Scientist: The target is nitrogen regulatory protein P-II from an Acetobacteraceae bacterium.

Target sequence: MKLLTTIFQAHQLDSVRTALIETGFSAMTVTSVRGAGVHKGTTATYRGAIYKDEFSDCIQIDLAIEAAQVEKAIEVIRTVISSEEDGVLWVRPLERFIHFHKR

Starting binder: SNRRQSVEEIRRWALDQAREKARQGVQYKAFLAAMLVLLKELAAENGLTEEQREAIFRQAMAEFERVKREVEAQ

Predicted starting complex, target first:
Amino acid sequence: MKLLTTIFQAHQLDSVRTALIETGFSAMTVTSVRGAGVHKGTTATYRGAIYKDEFSDCIQIDLAIEAAQVEKAIEVIRTVISSEEDGVLWVRPLERFIHFHKR
Amino acid sequence: SNRRQSVEEIRRWALDQAREKARQGVQYKAFLAAMLVLLKELAAENGLTEEQREAIFRQAMAEFERVKREVEAQ
């Protein structure tokens, strides 16, 4: 088993989640995070001063998947994300994976 | 299943998926990514040539866009 983690801009959640489900990756965790370096910050004006937000609203998805499915999941995510904006993805081994109440 | 699917069976499946997902409101880039990956798997499992796989992919994407336009016009 491997743990695949991907972080991308929050507006892409629907496309990434849908593509993953349609290709057989329905068991996921979704976490709202603030990301730096994934996307250029936005500029805001407050009381006539310009502020730059160095962080953006991002989504983190974690997948616990079989090693044989890792390249499939990477291709799905890369295809959705690479056409628009930056995202990151890393894969780690899972020492133990336990599913409670699995059929 | 253990049975190999024909090129025509896979083409029909891809077109049916395109219609279903377009009607469900699936986003273009989500459908594109899913169809690309699933067709690569089906092609490898069933011995489709690169040309056959690419032709089916183009047909599926064209059908998805066609149905999406119909839904949006309603």

All structures and binding outcomes here are predicted from modeled complexes, not measured.

Should I expect A to V at position 34 of the binder to boost binding?

Colleague: Yes, a boost is predicted. In the binder's second helix, A34 only grazes the target's E22 and T23. Valine packs against both and reaches A19, probably filling spare room. This mutant becomes the parent sequence, our basis for comparison.

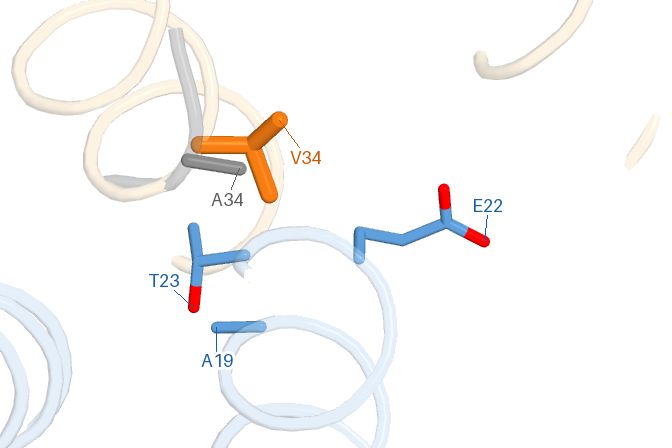
A to V at position 34 beside target A19, E22 and T23, with the old side chain gray, the new one orange and target residues blue. Here and below, any dashes link polar atoms that lie close in one sampled model; only those that persist from model to model count as bonds in the text.

Scientist: I'm planning K to Q at position 21 with K to I at position 29. What happens to binding?

Colleague: Predicted binding decreases sharply. K21, in the first helix, forms a salt bridge with target E22, while K29, in the second, rests on target V80. Both positive charges go, but the mutant's placement is too uncertain to explain the loss through contacts.

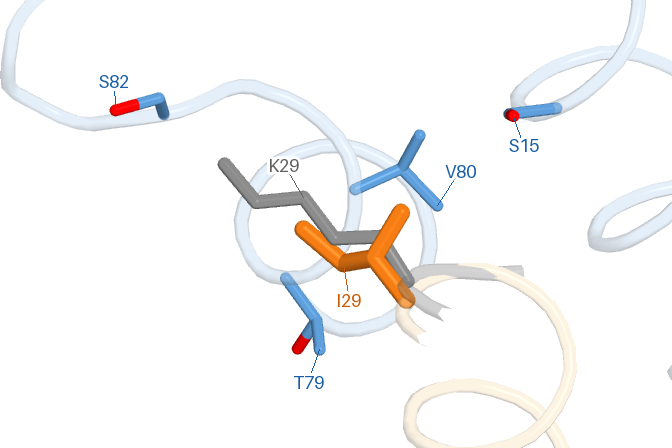
K to I at position 29, overlaid on the earlier pose, with target S15, T79, V80 and S82.

Scientist: What happens to affinity with K to R at position 21 and A to S at position 30?

Colleague: Computed affinity falls steeply. Arginine keeps the salt bridge to target E22. In the second helix, serine trades alanine's packing on target S15 and T18 for a hydrogen bond to the S15 backbone. That may be a poor exchange, though either replacement could be responsible.

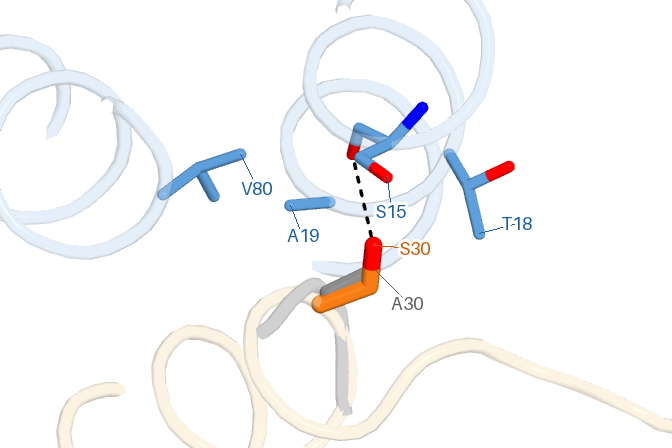
A to S at position 30, with target S15, T18, A19 and V80.

Scientist: Is the mutant with A to L at position 30 better, worse or the same as the parent sequence?

Colleague: Worse, by prediction. The binder docks differently, with leucine against target I7, F8, D86 and G87 instead of S15 and T18. I infer that the original site cannot accommodate so large a side chain.

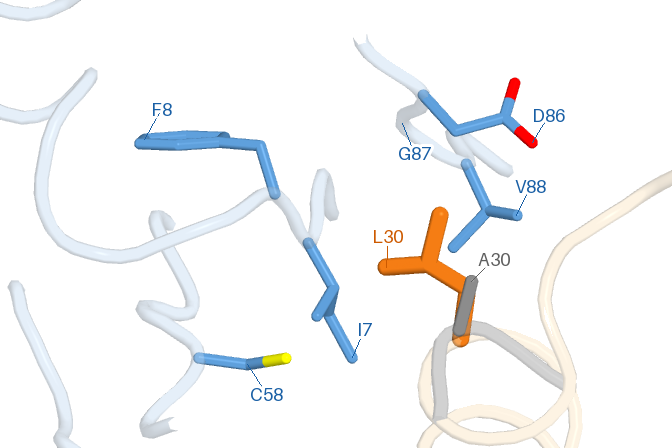
A to L at position 30, with the old binder overlaid on the new pose, near target I7, F8, C58, D86, G87 and V88.

Scientist: Should I expect V to A at position 34 with A to K at position 44 to leave binding intact?

Colleague: Yes, predicted binding is about the same, and the parent sequence stays. Alanine largely gives up valine's packing on target A19, E22 and T23, while position 44, farther along that helix, has no lasting target contact either way. The contacts don't explain why valine's earlier advantage isn't missed.

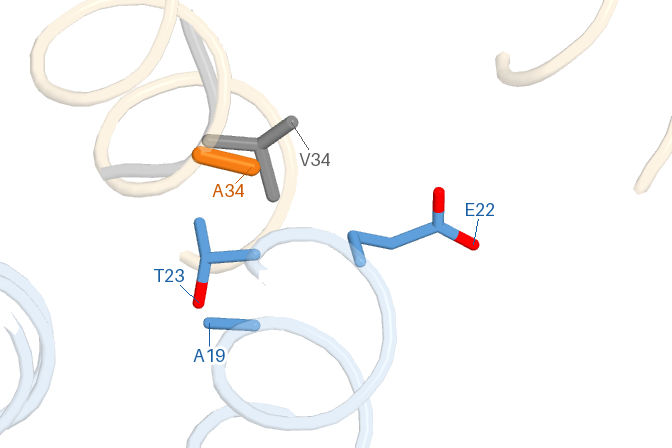
V to A at position 34, with target A19, E22 and T23.

Scientist: Might V to M at position 26 with K to R at position 29 bind more poorly?

Colleague: No, it is predicted to bind better. In the loop between the helices, V26 lies on target T18, whereas the longer methionine reaches E22. Arginine keeps lysine's contact with target V80, adds S82 and hydrogen-bonds to the T79 backbone, a good use of its guanidinium group. Either could help, and both enter the parent sequence.

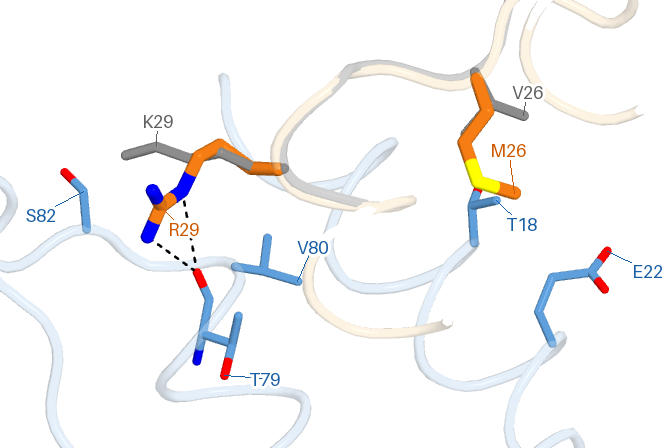
V to M at position 26 and K to R at position 29, with target T18, E22, T79, V80 and S82.

Scientist: Should Q to K at position 17 with T to S at position 49 boost binding?

Colleague: Yes, the model favors it, and both are carried forward. Q17, in the first helix, has no stable target contact, while lysine just brushes target E22. Loop position 49 makes no steady contact before or after. Charge attraction may contribute, but the contacts explain little.

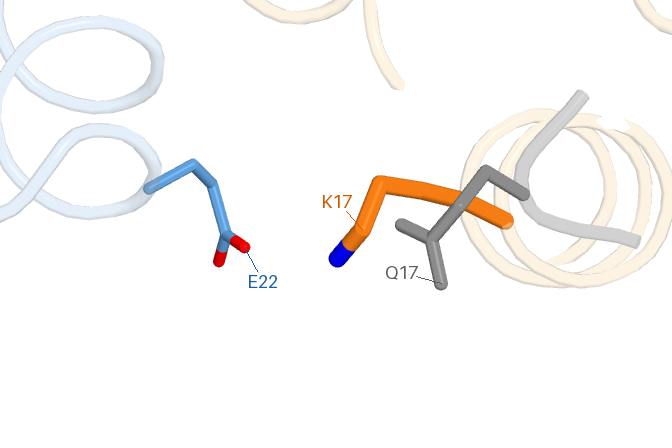
Q to K at position 17, with target E22.

Scientist: Suppose I introduce R to I at position 29 and L to G at position 36. What happens?

Colleague: Expected binding decreases greatly. Isoleucine still touches target V80, but loses S82 and the hydrogen bonds arginine now makes to the T79 and V80 backbone. Glycine removes L36's light contact with target E75 and T79 and may also destabilize the second helix.

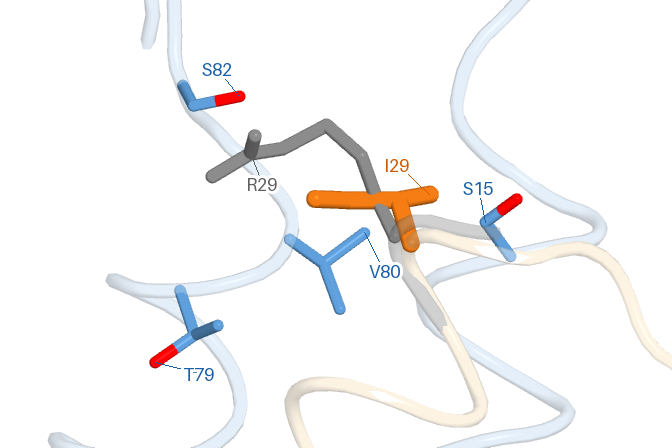
R to I at position 29, with target S15, T79, V80 and S82.

Scientist: What happens to affinity with M to V at position 26 and Q to P at position 27?

Colleague: Predicted affinity falls. In the parent sequence M26 now lies on target T18, as does valine. Proline packs on target S15, which Q27 only skims. These contacts don't explain the decline, though proline might constrain the loop unfavorably.

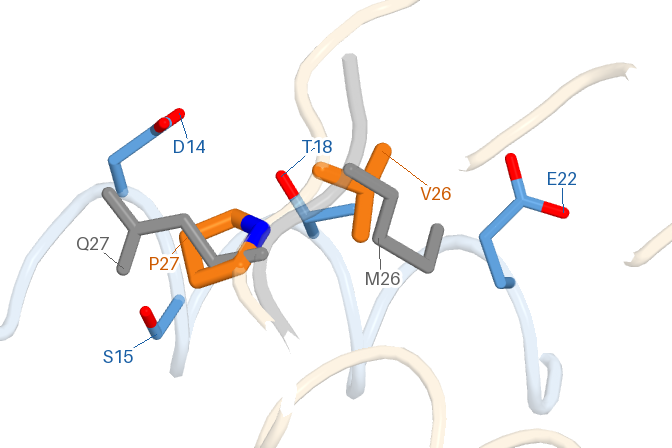
M to V at position 26 and Q to P at position 27, with target D14, S15, T18 and E22.

Scientist: Is K to E at position 21 better, worse or the same?

Colleague: Worse in the model. Lysine's salt bridge with target E22 gives way to neighboring negative charges, which probably repel. The binder's K17 picks up a salt bridge to E22, apparently without making up the loss.

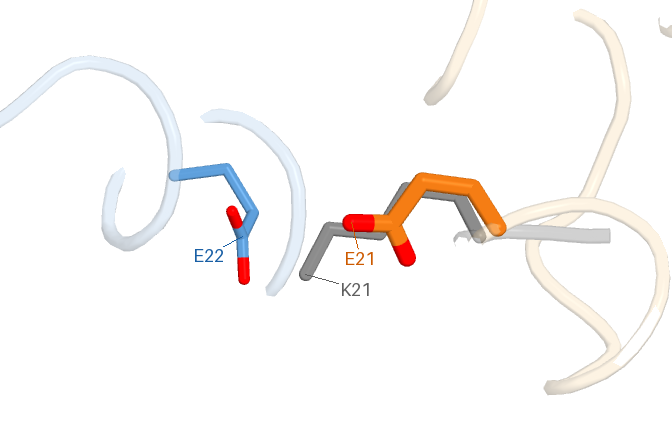
K to E at position 21, with target E22.

Scientist: Should R to S at position 29 leave binding intact, or change it?

Colleague: Expect a change for the worse. Serine still touches target V80, but loses S82 and the backbone hydrogen bonds to T79 and V80. This lone replacement suggests that arginine's reach and hydrogen-bond donors matter.

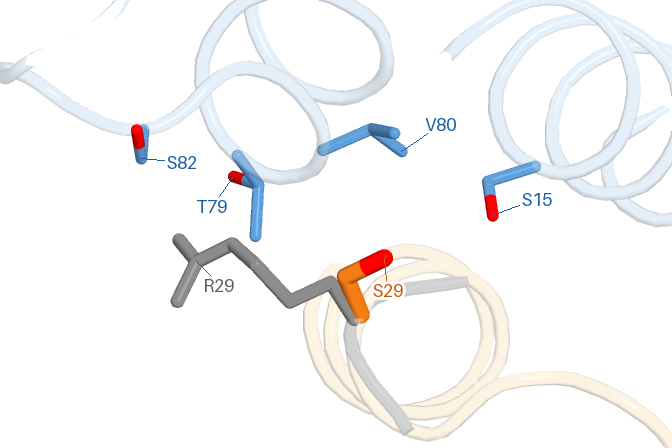
R to S at position 29, with target S15, T79, V80 and S82.

Scientist: Might A to T at position 30 bind more poorly?

Colleague: Yes, poorer binding is expected. Alanine packs on target S15, while threonine hydrogen-bonds to it and contacts T18 and A19. However, the binder's A33 loses target V76, so the added bulk may nudge the helix out of place.

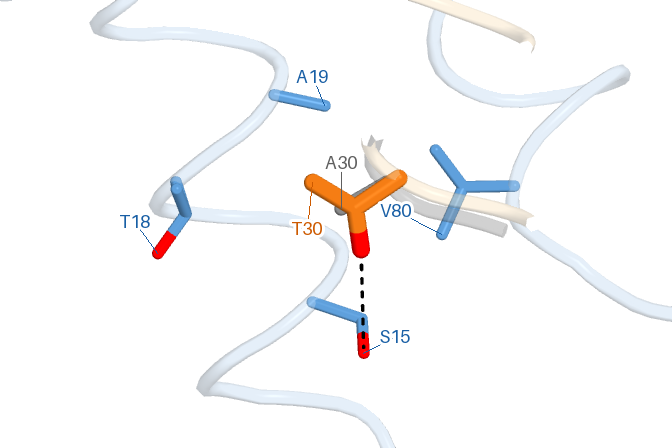
A to T at position 30, with target S15, T18, A19 and V80.

Scientist: Should I expect L to A at position 32 to boost binding?

Colleague: No, expect a decline. From the second helix, leucine packs on target T79, which alanine scarcely reaches. That nonpolar contact seems worth keeping.

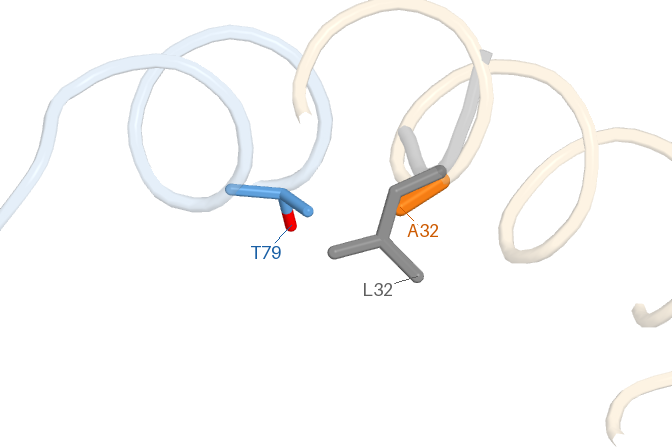
L to A at position 32, with target T79.

Scientist: I'm planning S to G at position 1 with M to Q at position 26. What happens to binding?

Colleague: Modeled binding decreases. Neither terminal residue holds a target contact. Glutamine exchanges methionine's packing on target T18 for a hydrogen bond to E22, which may gain little in competition with water. The two replacements' effects can't be separated.

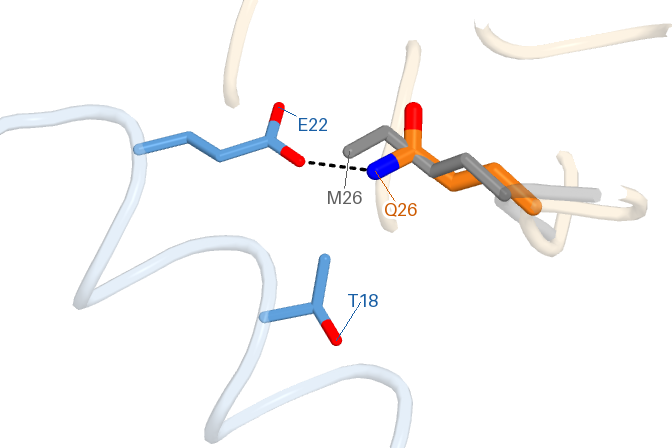
M to Q at position 26, with target T18 and E22.

Scientist: What happens to affinity with A to I at position 30?

Colleague: Predicted affinity falls a long way. Isoleucine extends alanine's contact with target S15 to T18 and A19, but the binder's R29 loses its hydrogen bond to the target's T79 backbone, and A33 loses target V76. As with leucine and threonine, extra bulk here appears to disturb how the helix sits.

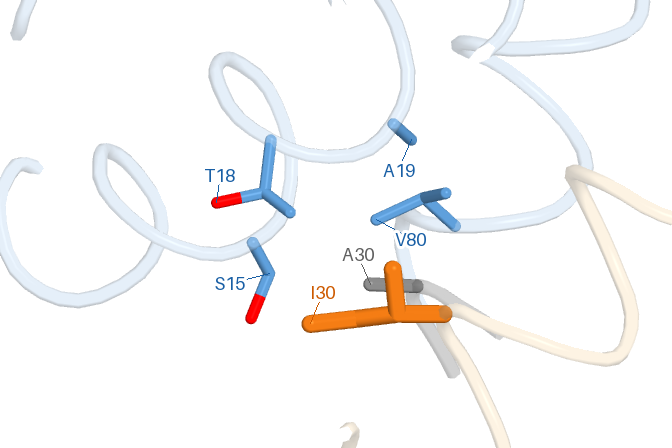
A to I at position 30, with target S15, T18, A19 and V80.

Scientist: Is L to Y at position 36 with L to N at position 38 better, worse or the same?

Colleague: Much worse, by prediction. Tyrosine packs on target E75, which L36 only grazes. Along the same helix, asparagine swaps leucine's packing on target T23 for a hydrogen bond to the E22 backbone, and the binder's A33 loses target V76. Lost nonpolar packing could be the cause, but so could tyrosine's bulk.

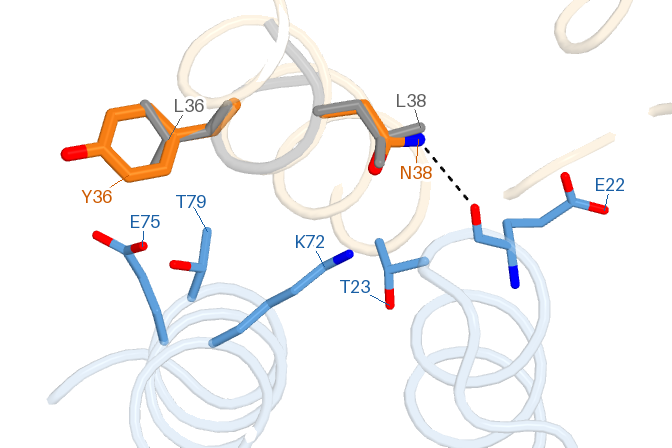
L to Y at position 36 and L to N at position 38, with target E22, T23, K72, E75 and T79.

Scientist: Which design is best overall?

Colleague: The one carrying K17, M26, R29, V34 and S49. It has a confidently modeled interface and is predicted to bind far better than the starting binder.

Final binder: SNRRQSVEEIRRWALDKAREKARQGMQYRAFLAVMLVLLKELAAENGLSEEQREAIFRQAMAEFERVKREVEAQ

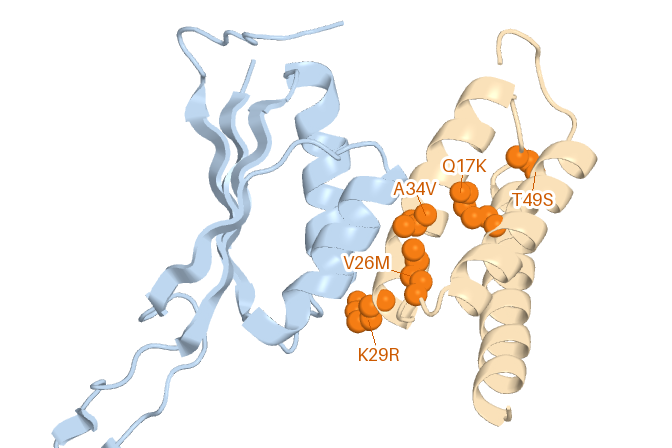
The final complex, with the target pale blue, the binder pale orange and side chains that differ from the start as orange spheres.

Scientist: What does this target want from a binder?

Colleague: The predictions favor a helix laying nonpolar side chains across two target helices: L32 on T79, A33 on V76 and T79, V34 on A19, E22 and T23, V37 on T23, K72, E75 and V76, and L38 on T23. Position 30 does best as a small alanine against target S15, with the loop's M26 nearby on T18.

Around that core, they favor R29 hydrogen-bonding to the target's T79 and V80 backbone, and K21 pairing with target E22. The binder's K40 and E41 also form salt bridges, with target E75 and K72, though neither is varied here.

The predictions argue against bulk at position 30, a negative charge at 21, and short side chains at 29 or 32. Every mutant that trades packing for a new hydrogen bond also fares worse, although each carries a second replacement.